Designing a minibinder against XylG

The target is the bacterial xylose import ATP-binding protein XylG.

Target sequence: MTSLQKSDAPAAGSAVVCRNLTRFFGAVRALHQVSLSINRGEIVCLVGDNGAGKSTLVKILSGTLAPDDGRIEIDGRDYRRYDMREAQRLGIQTVHQHLALCDKLSAAENIVLGREPGRFRFGPIEVFDRARAREIAEQSLKAVSATIPNIDLPVEKLSGGQRQAIAIARAVNAADRMVIFDEPTAALGIKQTAATLDAIRKVADTGLAALVIMHNLDDVYEIADRIIALRLGFVVADVPRSGMSRSELAARMSGHD

Starting binder sequence: HELTFKEIVERAVKRLREVEAEVKDEEDRALFKEMIDEFADFFGGKIAQEVDLREARRILKDLVTAMSNLDIPIDDAISILLAQIFEKLRNR

Predicted complex (target, then binder):
Amino acid sequence: MTSLQKSDAPAAGSAVVCRNLTRFFGAVRALHQVSLSINRGEIVCLVGDNGAGKSTLVKILSGTLAPDDGRIEIDGRDYRRYDMREAQRLGIQTVHQHLALCDKLSAAENIVLGREPGRFRFGPIEVFDRARAREIAEQSLKAVSATIPNIDLPVEKLSGGQRQAIAIARAVNAADRMVIFDEPTAALGIKQTAATLDAIRKVADTGLAALVIMHNLDDVYEIADRIIALRLGFVVADVPRSGMSRSELAARMSGHD
Amino acid sequence: HELTFKEIVERAVKRLREVEAEVKDEEDRALFKEMIDEFADFFGGKIAQEVDLREARRILKDLVTAMSNLDIPIDDAISILLAQIFEKLRNR
């Protein structure tokens, strides 16, 4: 059952459009008819206090949680829900604080894990193409301006900053629509924060949408093209970065506007 | 004593179930359980030569993607066991 409203123009520009997303956990309504859009090449920062609905929205967009009502429009098609595999097929990737890297695998092996390198179309037998995997990994790392001294070493032997760059490169390699960054600077010092924000800008520069969940408003105002604020499951602001001051945004987030 | 492919898979499933039990959010735990069930069903009882590599990659990707999306860390034990699975499949 699909209620499509198709445009005569190509859907170039939009990555994801959410319409009236609603989600309950028991009696608690975590999202109240949330409507928003995110465009390709755009950095949208999602802000709000704990319990505002940010993680619920992220889980719905990544396919790990179904909404109770509303729809998600991608390329002119409406989805009442999609699961994690469908989100992957739609080109949506997530980078979380824990990174979910396999420490005993190399940078190259981690980066290509979400893609099948060197596929042959000869029946069921296929050989892993190490040279192609290295090439893909190098291209993905270059896209985010990261340097890894030996991409064949297990990632356990790399620095925390190098590991984070690998997680971002993996997401870039697997995404063709949007990367969701869930609190990407929360545990970082000043130098790593700056490098991470630069990598996010580079992701957006490749034409991917970037949805970035952050608590630190200074970081938000550094990188955002647009800012969306949630409070108690409602969208309470959706403005360009220049359209609202930090103090106005904070008041909107807390309900003291 | 070198572990067989079957023993490596059994240990991986056991450790994944232990991590699953520590997931507090019911919805997250249910999704993770589903991915572990699929992993166990696909790899369980097989020798490396019986495994379809294309499907194995998909199953492993889905498991790691679920752990990433649910912010579940891949601990040292899981990482070792996954690397051993990759090695056995590569060397068959």

Nothing here is measured in a lab: all structures and effects on binding are computed predictions.

1. The first design makes the replacement A66G in binder helix 3, where alanine rests against target M84. Predicted binding is diminished relative to the reference, meaning the best design so far, and the starting sequence keeps that role. No reliable bound arrangement emerges. Losing the methyl group may cost both packing and helix stability.

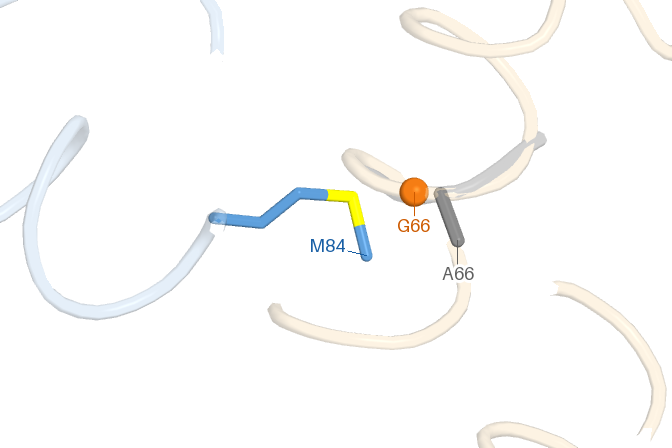
A66G beside target M84, with the old side chain in gray, the new one in orange and target residues in blue. The close-ups each come from a single predicted structure, whose polar contacts are dashed; the discussion ignores those that don't recur across predictions.

2. I74M changes a binder loop residue that touches target A100. Think of it as a predicted downgrade to binding, so I74 stays. The binder cannot be placed with confidence, but flexible methionine may anchor the loop less well than branched isoleucine.

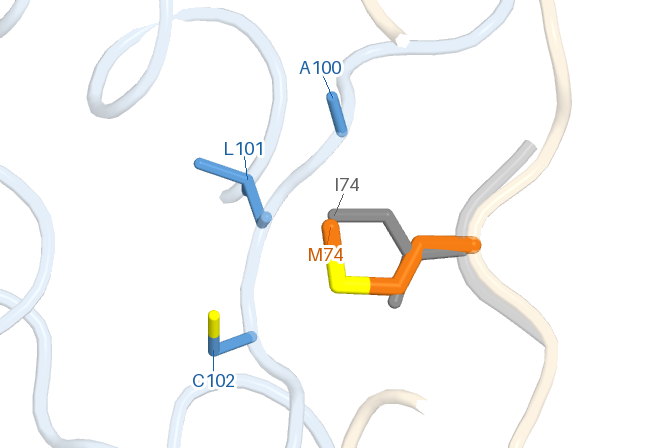
I74M with target A100, L101 and C102.

3. This design combines L53R, D62E and F86M. In helix 3, L53 grazes target E126 and D62 forms a salt bridge with target R85; in helix 4, F86 lies against target L105 and L113. The bottom line is much poorer predicted binding, and none is kept. Without a dependable complex, contacts cannot say which replacement is responsible.

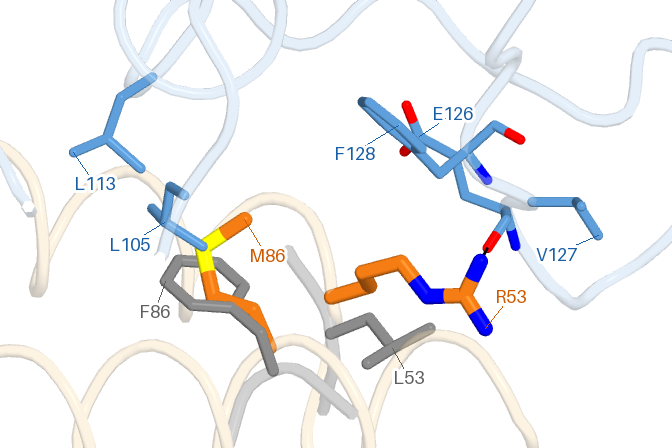
F86M and L53R with target L105, L113, E126, V127 and F128.

4. I80T alters a helix 4 residue that leans on target K104. It enters as a large predicted improvement and becomes the reference. Threonine still touches K104, and binder D76 now sits near the like-charged target E156, so the contacts do not explain the gain. Perhaps a smaller, polar side chain is a better neighbor for lysine.

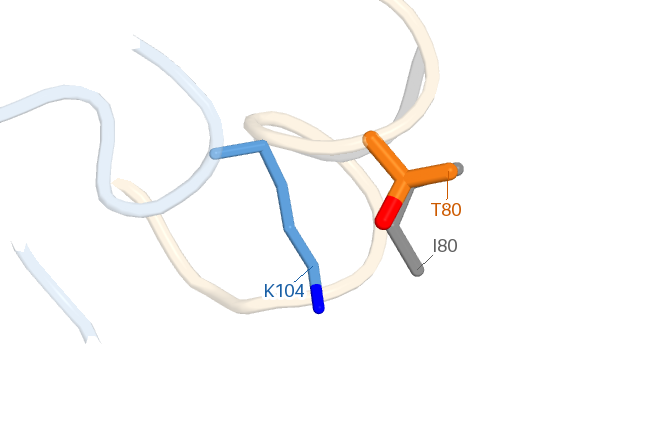
I80T next to target K104.

5. S79Q replaces a helix 4 serine that contacts target C102 and K104 and hydrogen bonds to the backbone of D103 and K104. Once it is introduced, the modelled interaction weakens, so S79 stays. Glutamine bonds to the target backbone at L101 and D103 instead, and binder I74 loses touch with L101. The longer side chain probably fits this target loop less snugly.

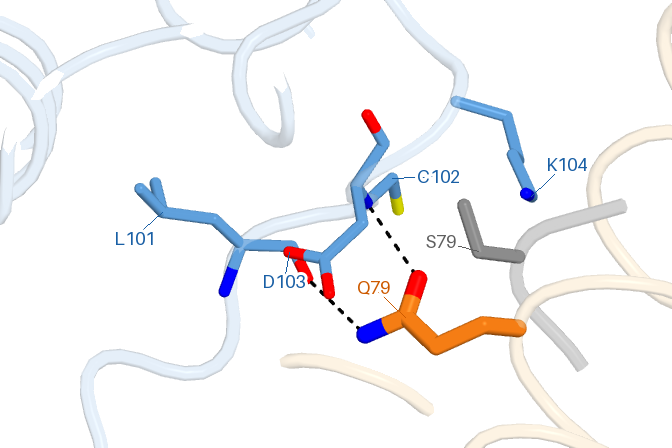
S79Q alongside target L101, C102, D103 and K104.

6. Here the replacement is E27G, at a helix 2 glutamate that forms a salt bridge with target R23. Predicted binding is essentially unaffected, and the reference stands. Glycine makes no lasting contact with the target, which suggests that this salt bridge contributes little.

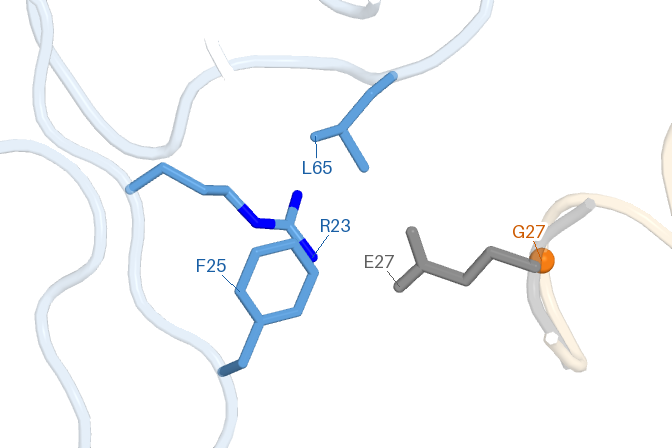
E27G with target R23, F25 and L65.

7. L31F, D71S and T80Y come together. L31 in helix 2 touches target T64, the loop residue D71 contacts target H96 and hydrogen bonds with Q97 and H98, and T80 meets target K104. The set amounts to a predicted downgrade and is dropped. F31 adds contact with target M84, but S71 hydrogen bonds only to H96, and Y80 hardly reaches K104. The losses may outweigh the extra packing, though the effects cannot be separated.

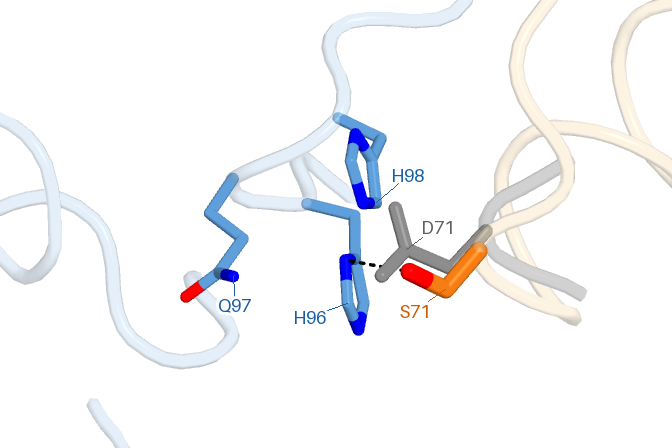
D71S with target H96, Q97 and H98.

8. L31N changes just the leucine that sits against target T64. The bottom line is far poorer predicted binding, so L31 remains. Asparagine hydrogen bonds to the T64 backbone, while binder F86 trades target L113 for E116 and binder S79 loses its packing on target K104. A polar bond seems a poor substitute for leucine's nonpolar contact.

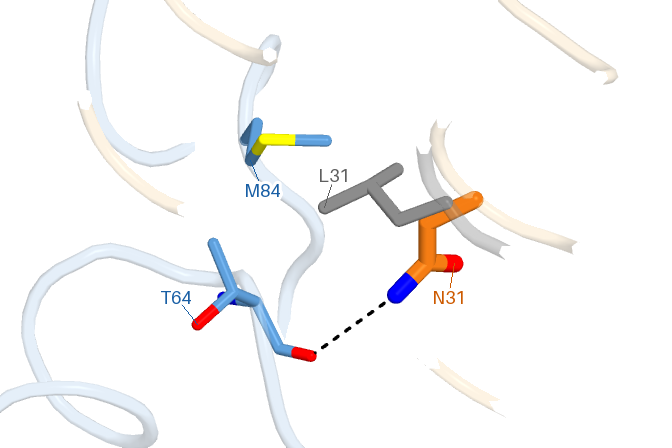
L31N near target T64 and M84.

9. S79T adds a methyl group to the serine that bonds to the target backbone at D103 and K104. This registers as a large predicted regression from the reference and is set aside. Threonine touches target C102, D103 and K104, but the backbone hydrogen bonds are gone. Its branch probably keeps the hydroxyl from lining up as serine's does.

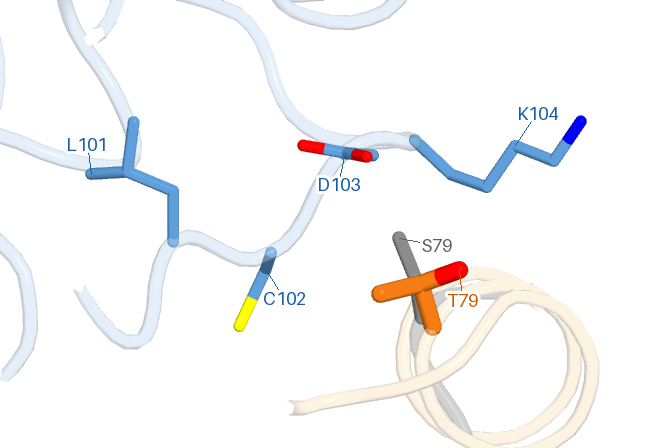
S79T with target residues L101 through K104.

10. The next design joins D62E, N69L and S79N. D62 pairs with target R85, N69 in helix 3 touches target T64 and bonds through its backbone to H96, and S79 holds the target's D103 and K104 backbone. With these in place, the modelled interaction weakens sharply, and the reference is unchanged. E62 keeps the salt bridge, while L69 packs more widely but loses the H96 bond, and N79 loses the K104 bond. Those missing bonds may matter, although no replacement is tested alone.

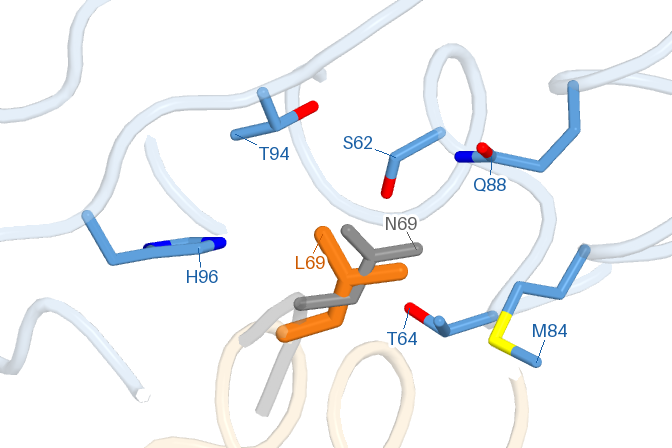
N69L among target S62, T64, M84, Q88, T94 and H96.

11. Here D28Y is examined, at a helix 2 aspartate that forms a salt bridge with target K59. Predicted binding is greatly diminished, so D28 stays. Tyrosine lies against target K59 and T64, while binder D62 and T65 lose packing on target R85 and M84, respectively. The ring apparently cannot replace the charge pair, and its bulk may nudge helix 3.

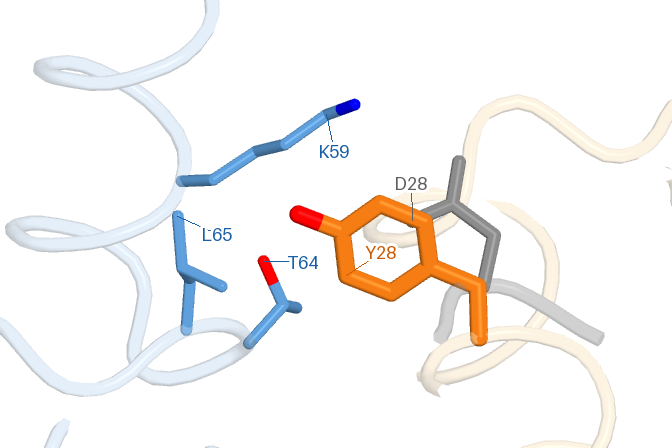
D28Y with target K59, T64 and L65.

12. N69Y replaces the asparagine that touches target T64 and bonds through its backbone to H96. Think of this one as a downgrade to predicted binding; it is not carried forward. Tyrosine keeps those contacts, reaches target S62, M84, Q93 and T94, and bonds to the I92 backbone. These gains do not explain the result, though binder I74 parts from target L101, hinting that the ring displaces the neighboring binder loop.

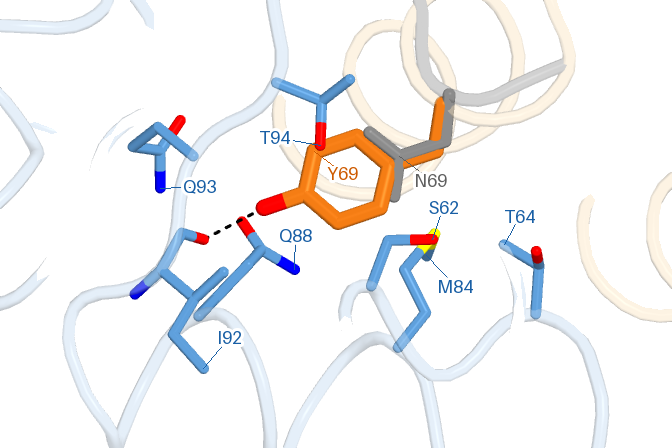
N69Y among target S62, T64, M84, I92, Q93 and T94.

13. D62V, P73S and D76V are made together. D62 pairs with target R85, the loop residue P73 rests on target H98, and D76 in helix 4 lies near the like-charged target D103 and E156. The upshot is much poorer predicted binding, and all are discarded. S73 hydrogen bonds to H98, but the valines scarcely meet the target, and binder N69 and D71 lose backbone hydrogen bonds with target H96 and H98. Losing these and the salt bridge plausibly outweighs any relief from repulsion.

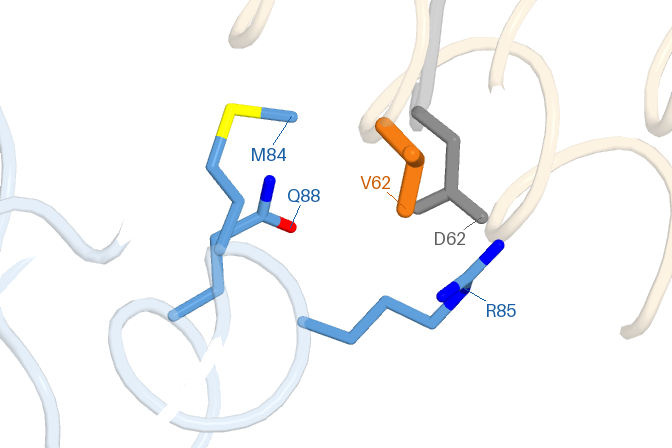
D62V with target M84, R85 and Q88.

14. S68G removes a helix 3 side chain that hydrogen bonds to the backbone of target T94. It counts as a predicted improvement and joins I80T in the reference. Glycine only brushes target H96, H98 and A100. Among other shifts, binder L53 gains contact with target F128 and binder N69 bonds to target T64, while binder D71 loses some of its histidine contacts. The extra room may let the helix settle more comfortably.

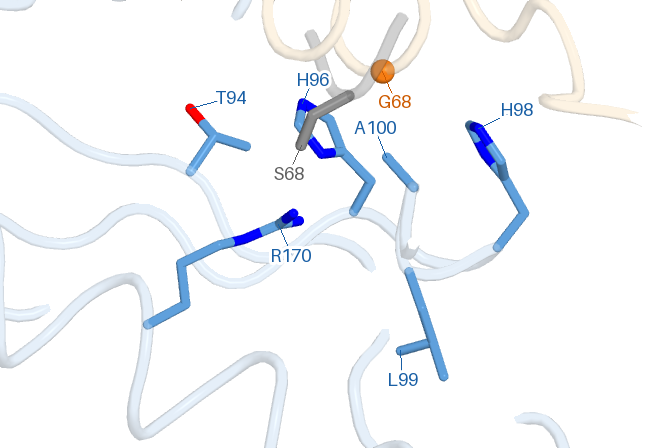
S68G with target T94, H96, H98 and A100.

15. This design carries L31E, D71T and I74R. L31 touches target T64, D71 hydrogen bonds to target H98, and I74 sits against target A100. Once they are introduced, the predicted interaction weakens greatly, so the reference holds. No trustworthy placement is found. Putting charges at nonpolar contacts is a plausible cause, but D71T could contribute too.

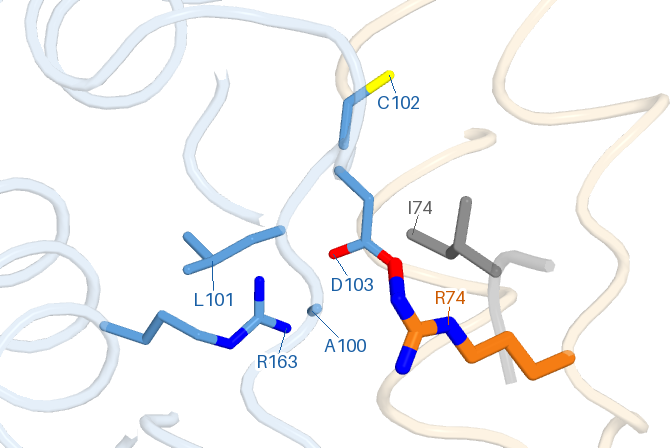
I74R with target A100, L101, C102, D103 and R163.

16. A83I is examined next, enlarging a helix 4 alanine that touches target K104. Computed binding is strongly diminished, and A83 is retained. Isoleucine also reaches target L105, but binder N69 loses its bond to target T64, and binder L70 and R90 lose packing on target T64 and R130, respectively. The larger side chain may act as a wedge.

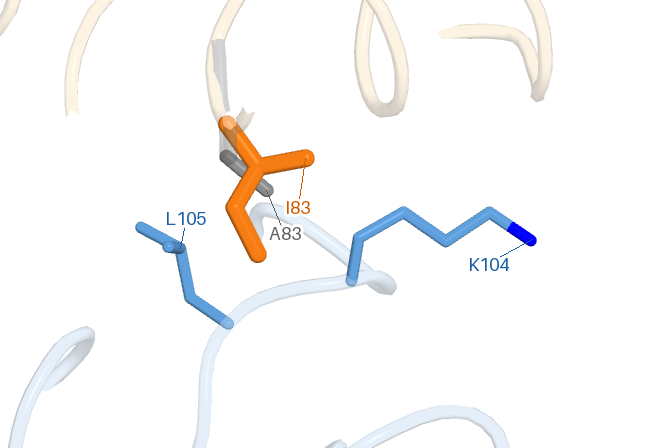
A83I beside target K104 and L105.

17. R57Q, K61G and F86I are combined. In helix 3, R57 forms salt bridges with target E116 and E126, and K61 touches target G114 near the like-charged R170. F86 contacts target L105, L113 and F128. Think of the set as a predicted upgrade, which becomes the reference. Q57 hydrogen bonds to the target backbone at G114, R115 and E116, G61 skims G114, and I86 keeps the L105 contact. Added backbone bonds and reduced repulsion may help, but no single replacement can take the credit.

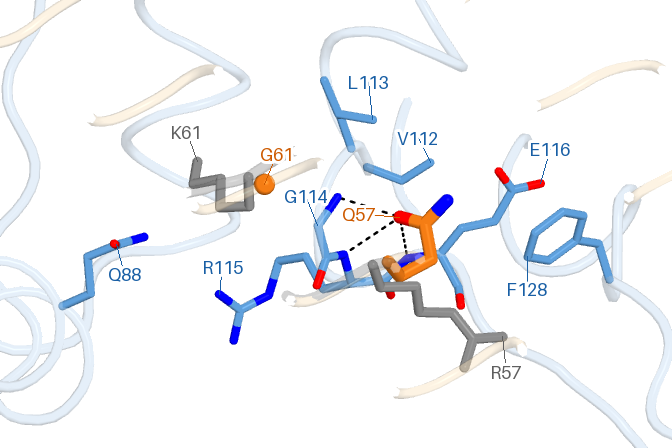
R57Q and K61G with target L113, G114, R115, E116 and F128.

The best design overall carries R57Q, K61G, S68G, I80T and F86I. It is predicted to bind far better than the starting sequence, with a confidently modelled interface.

Final binder sequence: HELTFKEIVERAVKRLREVEAEVKDEEDRALFKEMIDEFADFFGGKIAQEVDLREAQRILGDLVTAMGNLDIPIDDAISTLLAQIIEKLRNR

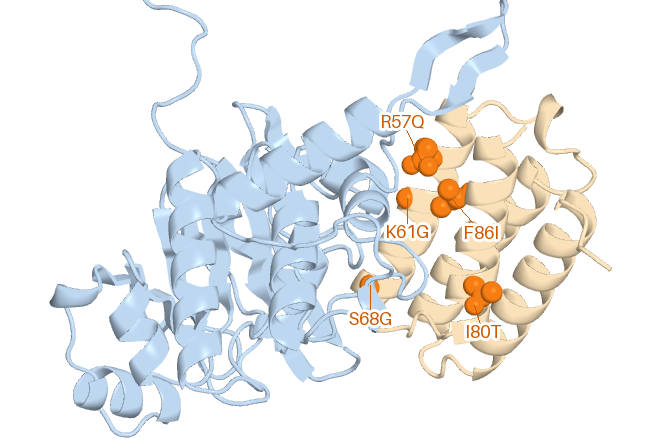
The whole final complex, with the target in pale blue, the binder in pale orange and side chains that differ from the start as orange spheres.

So what does XylG want from a binder? The predictions favor an interface carried by helices 3 and 4 and the loop between them, with support from helix 2. They favor nonpolar binder side chains at L31, A66 and I74, facing target T64, M84 and A100, respectively. Along the target loop from C102 to L105, they prefer small residues: serine at binder position 79 for backbone hydrogen bonds, threonine at 80 and alanine at 83. Near target H96, the preference is glycine at binder position 68 and asparagine at 69. Binder Q57, G61 and I86 are favored as a group.

Charge pairs appear unequal. The predictions favor keeping binder D28 opposite target K59, whereas binder E27 looks dispensable. Binder D62 opposite target R85 may be worth keeping too, though it only ever changes in combination. The predictions argue against a polar residue at binder position 31, glycine at 66, methionine at 74 and extra bulk at 28, 69, 79 or 83, even when the larger side chain touches more of the target.